User: How does this starting nanobody sit on its target, an exonuclease domain-containing protein from Photobacterium?

Target: MKPISLENAVILDTETTGLDSNAEIVEISVIEAATGNVLLDTLVTPVQLIPAEAIAIHGITNRQVSGSPIFPKVFKQLLEIVKGRNVLIYNAAYDMRLISQSMKRYGIDVFPFNTQCVMEWYAEFYDEWNDYHDNYKWQSLTNAARQQGIDISDLKAHRALADCEITRRVVMAVNQQLEAQL

Starting design: QVQLQESGGGLVQPGSSLRLSCAASGFTFSSYGMHWVRQAPGKGPEWVSSINLIGNRTNYATSVKGRFSISRDNPSKTLYLQMNSLRPEDSAVYYCARRNESLGVSAGLAGLYRGQGTQVTVSS

This is the structural model for those sequences.
Amino acid sequence: MKPISLENAVILDTETTGLDSNAEIVEISVIEAATGNVLLDTLVTPVQLIPAEAIAIHGITNRQVSGSPIFPKVFKQLLEIVKGRNVLIYNAAYDMRLISQSMKRYGIDVFPFNTQCVMEWYAEFYDEWNDYHDNYKWQSLTNAARQQGIDISDLKAHRALADCEITRRVVMAVNQQLEAQL
Amino acid sequence: QVQLQESGGGLVQPGSSLRLSCAASGFTFSSYGMHWVRQAPGKGPEWVSSINLIGNRTNYATSVKGRFSISRDNPSKTLYLQMNSLRPEDSAVYYCARRNESLGVSAGLAGLYRGQGTQVTVSS
Repeated sequence: MKPISLENAVILDTETTGLDSNAEIVEISVIEAATGNVLLDTLVTPVQLIPAEAIAIHGITNRQVSGSPIFPKVFKQLLEIVKGRNVLIYNAAYDMRLISQSMKRYGIDVFPFNTQCVMEWYAEFYDEWNDYHDNYKWQSLTNAARQQGIDISDLKAHRALADCEITRRVVMAVNQQLEAQL
Repeated sequence: QVQLQESGGGLVQPGSSLRLSCAASGFTFSSYGMHWVRQAPGKGPEWVSSINLIGNRTNYATSVKGRFSISRDNPSKTLYLQMNSLRPEDSAVYYCARRNESLGVSAGLAGLYRGQGTQVTVSS
């Protein structure tokens, strides 16, 4: 397996109202992969009210999003940021599905992102095998951080933004180990 | 050219031990997790064991756990399988394997490059 290049790359993470086909994005964060510089960190006003059970999980309330941009405005900013870059996402299939669902809700045309799934790449590196599925077991971002000895005590402000930086630190830690094996 | 060459198979009695070896060449051995896969006549392939690129994480199929031990020596580019307490149902061709990066991570056993294999026969 190869190191993930941090050059010309961004790291993206989202928070949502749920897990199903009606779920909407309520937070998007993007950082520059090489530097950790924040490129986007915003709440997103959903079309529907955020369910109480989702609020209980992530703490983002309907009052907090009420002054935030709607998805089409945020998506225009996102496109400018990701254009010509590799988009690193921990579990890319999930976040890209939620982005696509929000795009369809507003009648926005599909735009192909150049994505790479850090979760699948990390699963191969860690090499925990699921013999029932004959495949690598996926690792949660929390497990990946713990397994790599990454200190996350400094990450308190934003959940999506914190997860972007944790993903960045996991990539750097694994890259260092892959380079040492050369 | 990726090359994996297994050795150390043979005909043994139940309860015996064997140590399989796999010599790797044509790629950076220390950059890959490695696997053992076996296939009995008339059956599909069965995953047996894996070891991560560093050598500090090992996995075993339930059918061999506690009897088999996987190890690797990165300087010599060699993978090992120590098989203890062998049973007739362990009889198979054993393959050393590595992930084929041309296929997705989710390709499972079909996504592994295999060597030529070594025959293990456990016969009473």

Expert: All structures and binding effects here are computed estimates that only experiments could confirm. Numbering is sequential along each chain, with no antibody scheme.

The binder's His35, Trp47 and Asn59 surround Trp129 in a target loop, while CDR3 lies along the same loop and reaches the target's helical Glu124. CDR1 and CDR2 also meet the target's Met1 and a helical patch including Phe125, Leu178 and Gln181.

User: What does swapping the binder's isoleucine 54 to leucine do?

Expert: Ile54, in CDR2, only grazes target Phe125, Gln177 and Gln181. The mutant is favored by the calculation and becomes the best design so far. Leu54 rests against Gln181, perhaps because branching farther from the backbone fits this helix surface better.

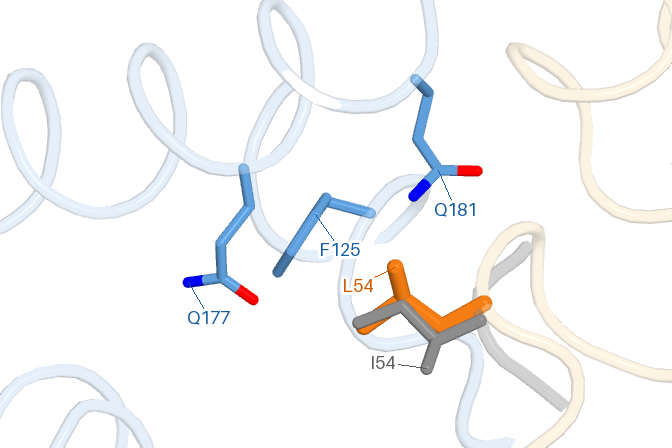
Isoleucine 54 to leucine near target Phe125, Gln177 and Gln181, with the old side chain gray, the new one orange and target residues blue. These views use one predicted model apiece and draw its polar contacts as dashes; the discussion ignores those that don't recur across predictions.

User: Building on that, what about serine 31 to tyrosine with serine 106 to histidine?

Expert: Ser31 in CDR1 and Ser106 in CDR3 hydrogen-bond through their backbones to target Met1 and Asn135, respectively. The calculation disfavors the pair, so it is dropped. Tyr31 keeps its bond and lies against target Met1, Lys2, Pro3 and Leu182, while His106 trades its bond for contact with target Trp138. That lost bond may outweigh the added packing.

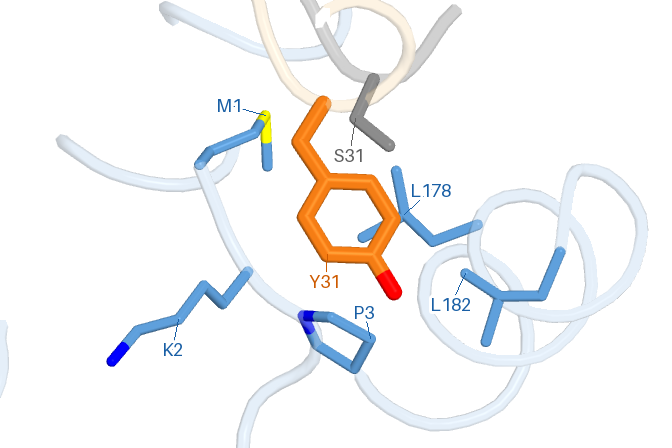
Serine 31 to tyrosine beside target Met1, Lys2, Pro3 and Leu182.

User: And arginine 57 to tyrosine with glycine 108 to leucine?

Expert: Arg57 in CDR2 leans on and hydrogen-bonds to target Tyr126, and Gly108 in CDR3 brushes target Asp134 and Asn135. This mutant is strongly disfavored, with no reliable binding pose. Losing arginine's bond or crowding the target loop could be responsible.

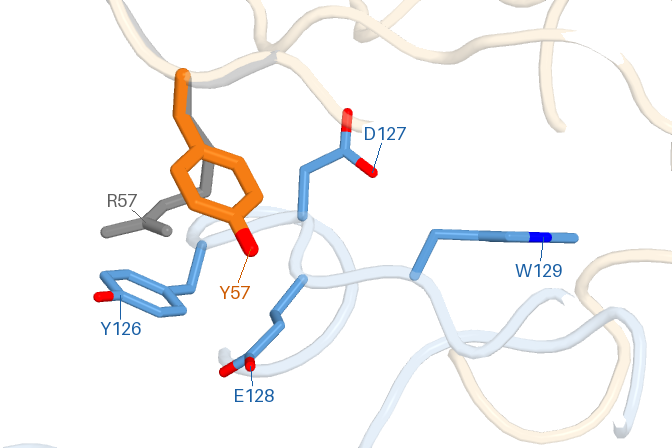
Arginine 57 to tyrosine, overlaid on the earlier pose, near target Tyr126 through Trp129.

User: How does asparagine 59 to tryptophan fare?

Expert: Asn59 in CDR2 hydrogen-bonds to the backbone of target Asp127 and Trp129 and packs against the latter. The calculation strongly disfavors the swap and cannot place the binder with confidence. There is probably too little room for an indole ring.

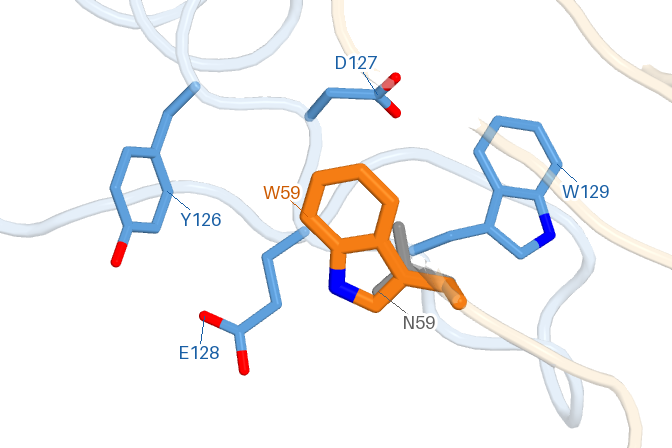
Asparagine 59 to tryptophan, overlaid on the earlier pose, near target Asp127 and Trp129.

User: What about leucine 53 to phenylalanine?

Expert: Leu53 in CDR2 nestles among target Met1, Phe125, Leu178 and Gln181. Phenylalanine is heavily disfavored, and no dependable complex emerges. This largely hydrophobic site may fit leucine too closely to accept a rigid ring.

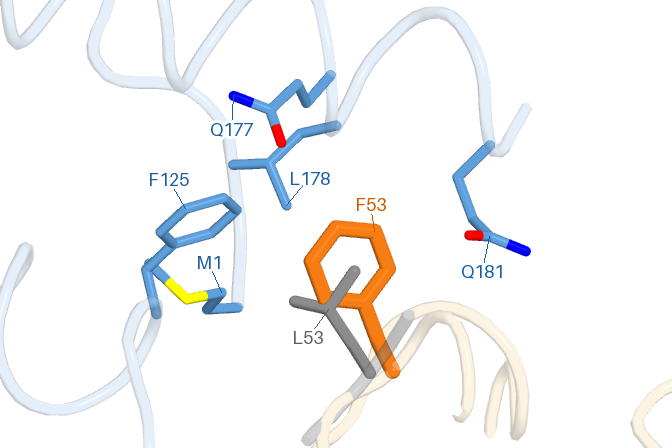
Leucine 53 to phenylalanine among target Met1, Phe125, Leu178 and Gln181.

User: And leucine 53 to asparagine with arginine 57 to valine?

Expert: Leu53 fills that same site, while Arg57 holds target Tyr126. The pair is strongly disfavored, leaving the pose uncertain. Asparagine is plausibly too polar for the site, and valine's side chain cannot hydrogen-bond, but their effects are not separated.

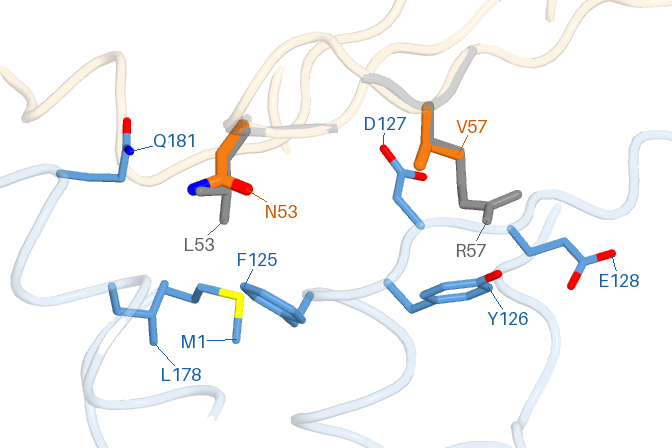
Leucine 53 to asparagine and arginine 57 to valine, overlaid on the earlier pose, near target Phe125, Tyr126 and Leu178.

User: What happens with arginine 99 to histidine and valine 105 to tyrosine?

Expert: Both sit in CDR3, where Arg99 forms a salt bridge with target Glu124 and Val105 touches target Glu120 and Tyr136. The calculation disfavors this mutant by a wide margin and gives no trustworthy pose. Histidine, shorter and mostly neutral, would probably lose the bridge, and tyrosine may be too bulky.

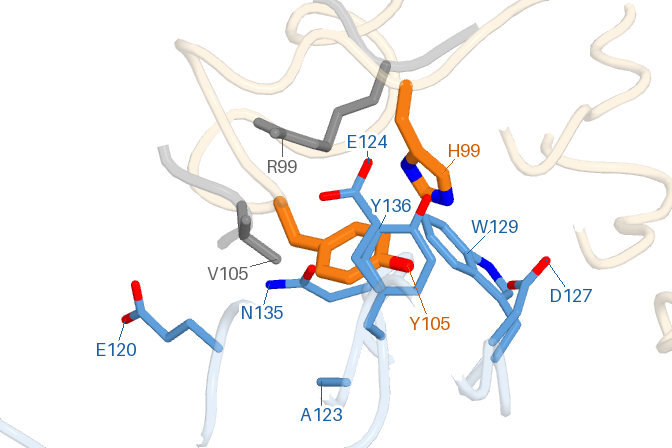
Arginine 99 to histidine and valine 105 to tyrosine, overlaid on the earlier pose, near target Glu120, Glu124 and Tyr136.

User: How about serine 30 to glycine with asparagine 59 to glycine?

Expert: Ser30 in CDR1 hydrogen-bonds to the target backbone at Gln181, as Asn59 does at Asp127 and Trp129. The calculation favors this mutant, and both glycines join Leu54 in the best design so far.

Those bonds disappear, as does one from binder Asn52 to Asp127. However, the binder's framework Trp47 gains packing and a backbone hydrogen bond with target Asp134, and binder Arg57 bonds to the backbone of target Tyr126. Removing side chains may let the surfaces settle together differently.

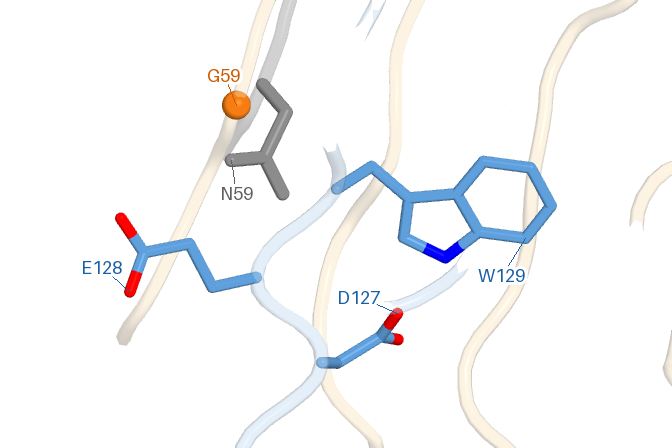
Asparagine 59 to glycine beside target Asp127, Glu128 and Trp129.

User: From there, what about serine 31 to tyrosine with valine 105 to lysine?

Expert: Ser31 shares a backbone hydrogen bond with target Met1, and Val105 now contacts target Glu120, Tyr136 and Trp138. The mutant is strongly disfavored and lacks a convincing pose. Despite the nearby glutamate, lysine's charge may sit poorly against those rings, though Tyr31 could also contribute.

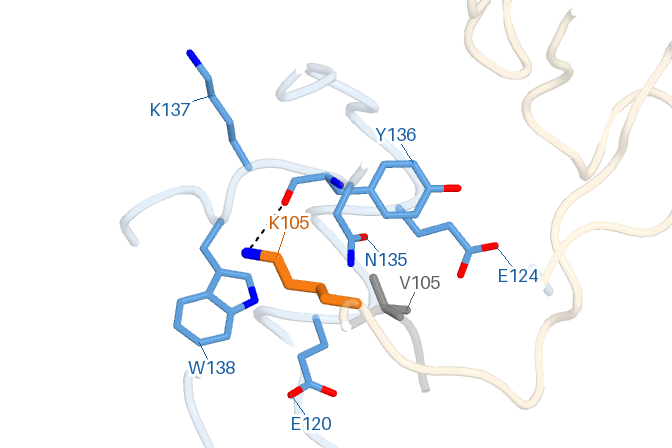
Valine 105 to lysine near target Glu120, Tyr136 and Trp138.

User: What does leucine 53 to phenylalanine do with the glycines present?

Expert: Leu53 still sits among target Met1, Phe125, Leu178 and Gln181. Again the calculation strongly disfavors the swap, with no reliable placement. The glycines apparently make no extra room here.

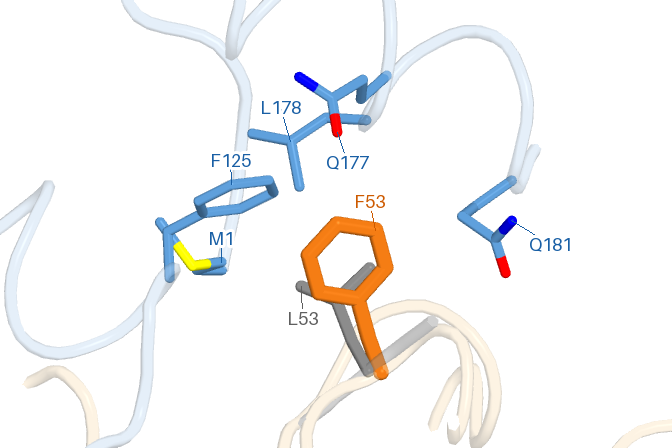
Leucine 53 to phenylalanine, overlaid on the earlier pose, near target Met1, Phe125 and Leu178.

User: And histidine 35 to valine with arginine 57 to histidine?

Expert: His35 in CDR1 lies against target Trp129 and Tyr136, hydrogen-bonding to the tyrosine. Arg57 bonds to both the backbone and side chain of target Tyr126. This pair is heavily disfavored, and its pose is unresolved. Valine cannot supply histidine's bond, and histidine probably lacks arginine's reach.

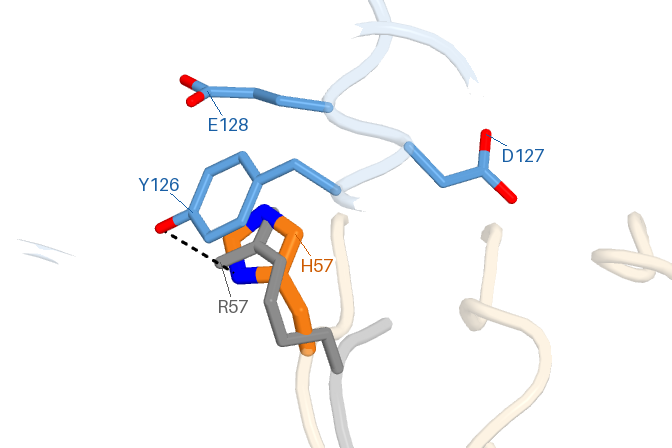
Arginine 57 to histidine beside target Tyr126, Asp127 and Glu128.

User: What about returning glycine 59 to asparagine?

Expert: Gly59 makes no consistent target contact. The reversal is disfavored by the calculation, so glycine stays. Asn59 and binder Asn52 regain their bonds, but binder Trp47 loses target Asp134, and framework Thr62 loses a hydrogen bond to target Asp131. This isolates position 59 and suggests that glycine helps by letting the framework meet the target loop.

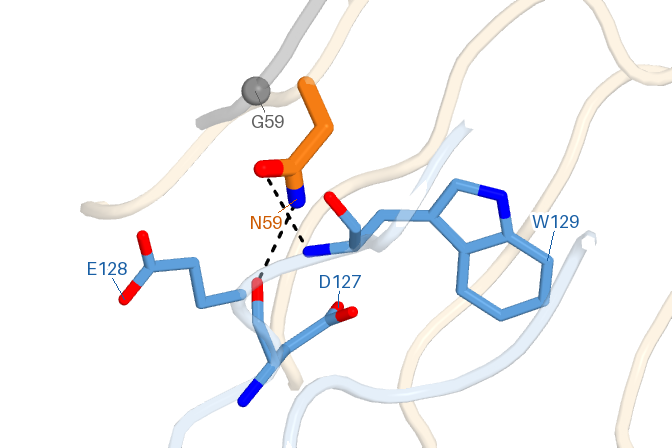
Glycine 59 to asparagine beside target Asp127, Glu128 and Trp129.

User: How do tyrosine 32 to isoleucine and valine 105 to phenylalanine fare together?

Expert: Tyr32 in CDR1 skims target Met1, while Val105 meets target Glu120, Tyr136 and Trp138. The calculation strongly disfavors the mutant. Ile32 makes only glancing contact. Phe105 keeps valine's partners and adds target Ala123 and a backbone bond to target Asn135, but binder Trp47 loses Asp134 and Thr62 loses its backbone bond to Asp131. The ring may gain local packing while displacing the framework, although Ile32 could share the blame.

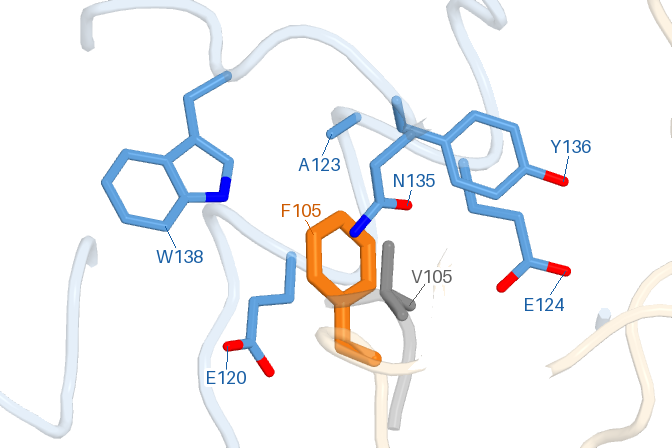
Valine 105 to phenylalanine near target Glu120, Ala123, Tyr136 and Trp138.

User: What about isoleucine 51 to proline with leucine 54 to tyrosine?

Expert: In CDR2, Ile51 lightly touches target Asp127 and Leu54 rests on target Gln181. The pair is disfavored by a large margin, without a credible pose. Proline may distort the strand entering the loop, or tyrosine may crowd the target helix.

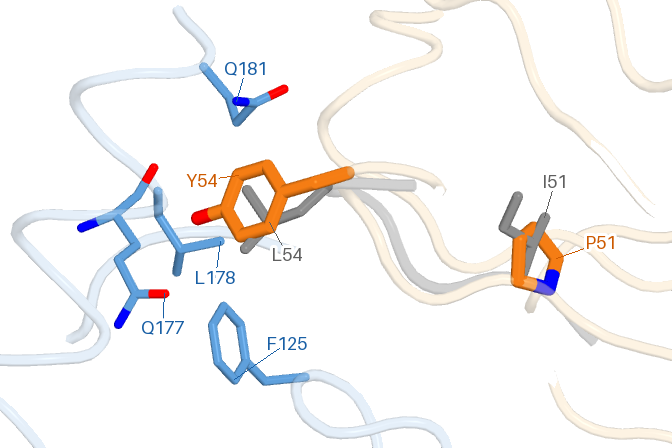
Isoleucine 51 to proline and leucine 54 to tyrosine, overlaid on the earlier pose, with target Phe125, Gln177 and Gln181.

User: And serine 31 to tryptophan with arginine 99 to asparagine?

Expert: Ser31 bonds to the backbone of target Met1, while Arg99 bridges to target Glu124 and touches Tyr136. The calculation heavily disfavors this mutant and finds no dependable arrangement. Neutral asparagine cannot keep the salt bridge, a likely cost, and tryptophan's bulk may add another.

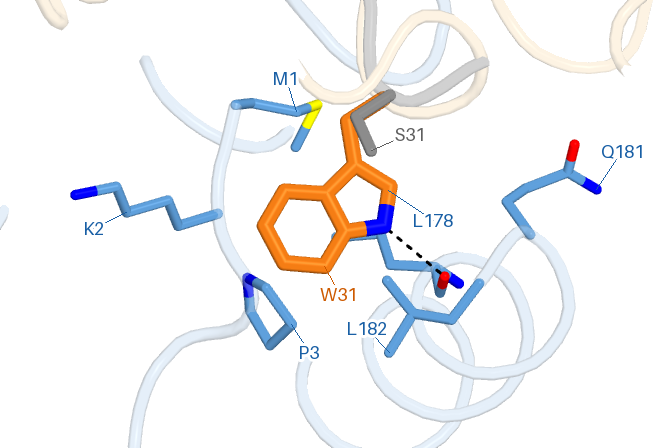
Serine 31 to tryptophan near target Met1, Lys2, Pro3 and Leu182.

User: What happens with glycine 30 to serine and glycine 104 to proline?

Expert: Gly30 grazes target Gln181, and Gly104 in CDR3 has no lasting target contact. This mutant is strongly disfavored, with an uncertain pose. Direct contacts do not explain it. Since earlier designs accommodate Ser30, the likelier cause is proline restricting the shape of CDR3.

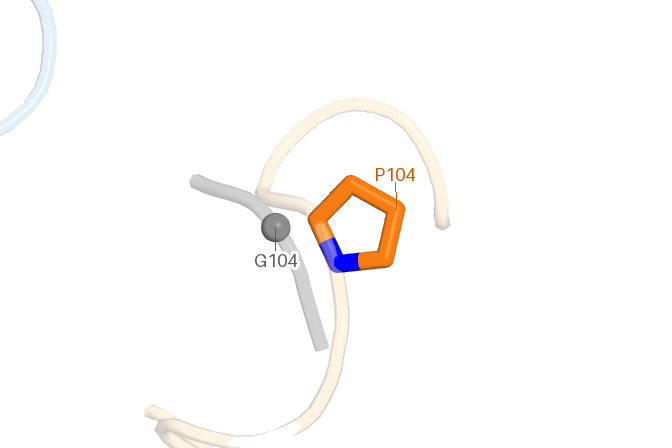
Glycine 104 to proline, overlaid on the earlier pose, with no target residue close enough to draw.

User: How about glutamate 101 to arginine with serine 106 to methionine?

Expert: In CDR3, Glu101 sits near the like-charged target Glu124. Ser106 touches target Trp138 and bonds through its backbone to target Asn135. The pair is favored by the calculation and carried into the best design so far.

Arg101 forms a salt bridge with Glu124 and contacts target Met1. Met106 keeps the backbone bond and stretches along target Tyr136, Lys137 and Trp138. Elsewhere, binder Leu54 takes over from Leu53 against target Phe125, and binder Leu112 reaches target Trp129. Turning repulsion into attraction and adding flexible hydrophobic packing could both help, but neither swap is assessed alone.

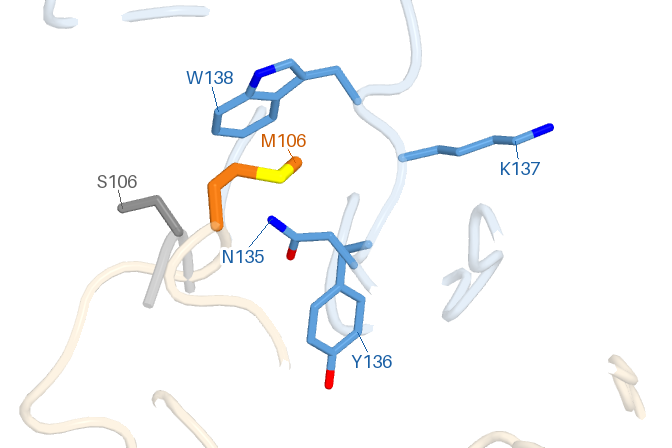
Serine 106 to methionine beside target Asn135, Tyr136, Lys137 and Trp138.

User: And serine 50 to tyrosine?

Expert: Ser50 in CDR2 just brushes target Asp127 and Trp129. The calculation strongly disfavors the swap, so serine stays. Tyr50 presses against target Asp127, Glu128 and Trp129, but binder Trp47 loses Asp134 and Thr62 loses a bond to Asp131. The ring probably props the framework away from the target loop.

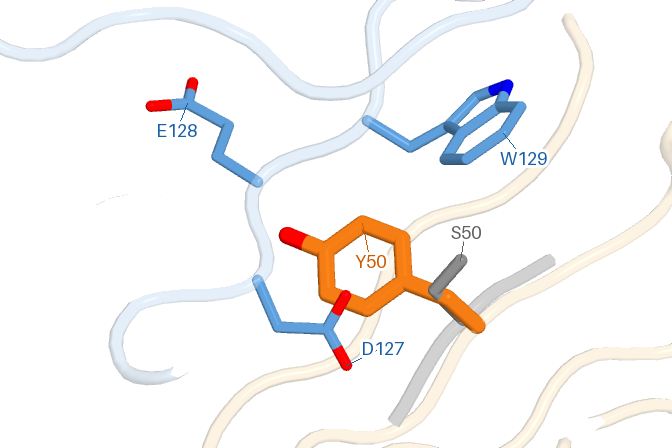
Serine 50 to tyrosine beside target Asp127, Glu128 and Trp129.

User: Which design ranks highest overall?

Expert: The one carrying Gly30, Leu54, Gly59, Arg101 and Met106. The calculation strongly favors it over the start, and its interface is predicted with confidence.

Final design: QVQLQESGGGLVQPGSSLRLSCAASGFTFGSYGMHWVRQAPGKGPEWVSSINLLGNRTGYATSVKGRFSISRDNPSKTLYLQMNSLRPEDSAVYYCARRNRSLGVMAGLAGLYRGQGTQVTVSS

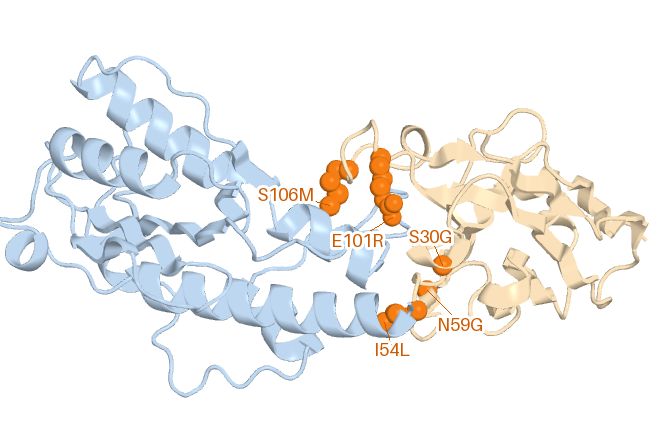
The whole final complex, with the target pale blue, the binder pale orange and side chains that differ from the start as orange spheres.

User: So what does this target want from a binder?

Expert: The predictions favor positive charge facing target Glu124, supplied by binder Arg99 and Arg101. They favor aliphatic side chains for packing, with Leu53 and Leu54 against the target helices and Val105 and Met106 against target Tyr136 and Trp138. Favored designs also retain binder His35 and Arg57, which hydrogen-bond to target Tyr136 and Tyr126. Several of these preferences rest on paired swaps, so individual contributions are uncertain.

Near target Trp129, the predictions favor small residues at binder positions 50 and 59, apparently so that Trp47 and Thr62 can reach target Asp134 and Asp131. They argue against aromatic rings at 50, 53 and 59 and, more tentatively, against bulk or charge at 105, large rings at 31 and proline at 51 or 104. Extra local contact appears worthwhile only when the framework stays seated against the target loop.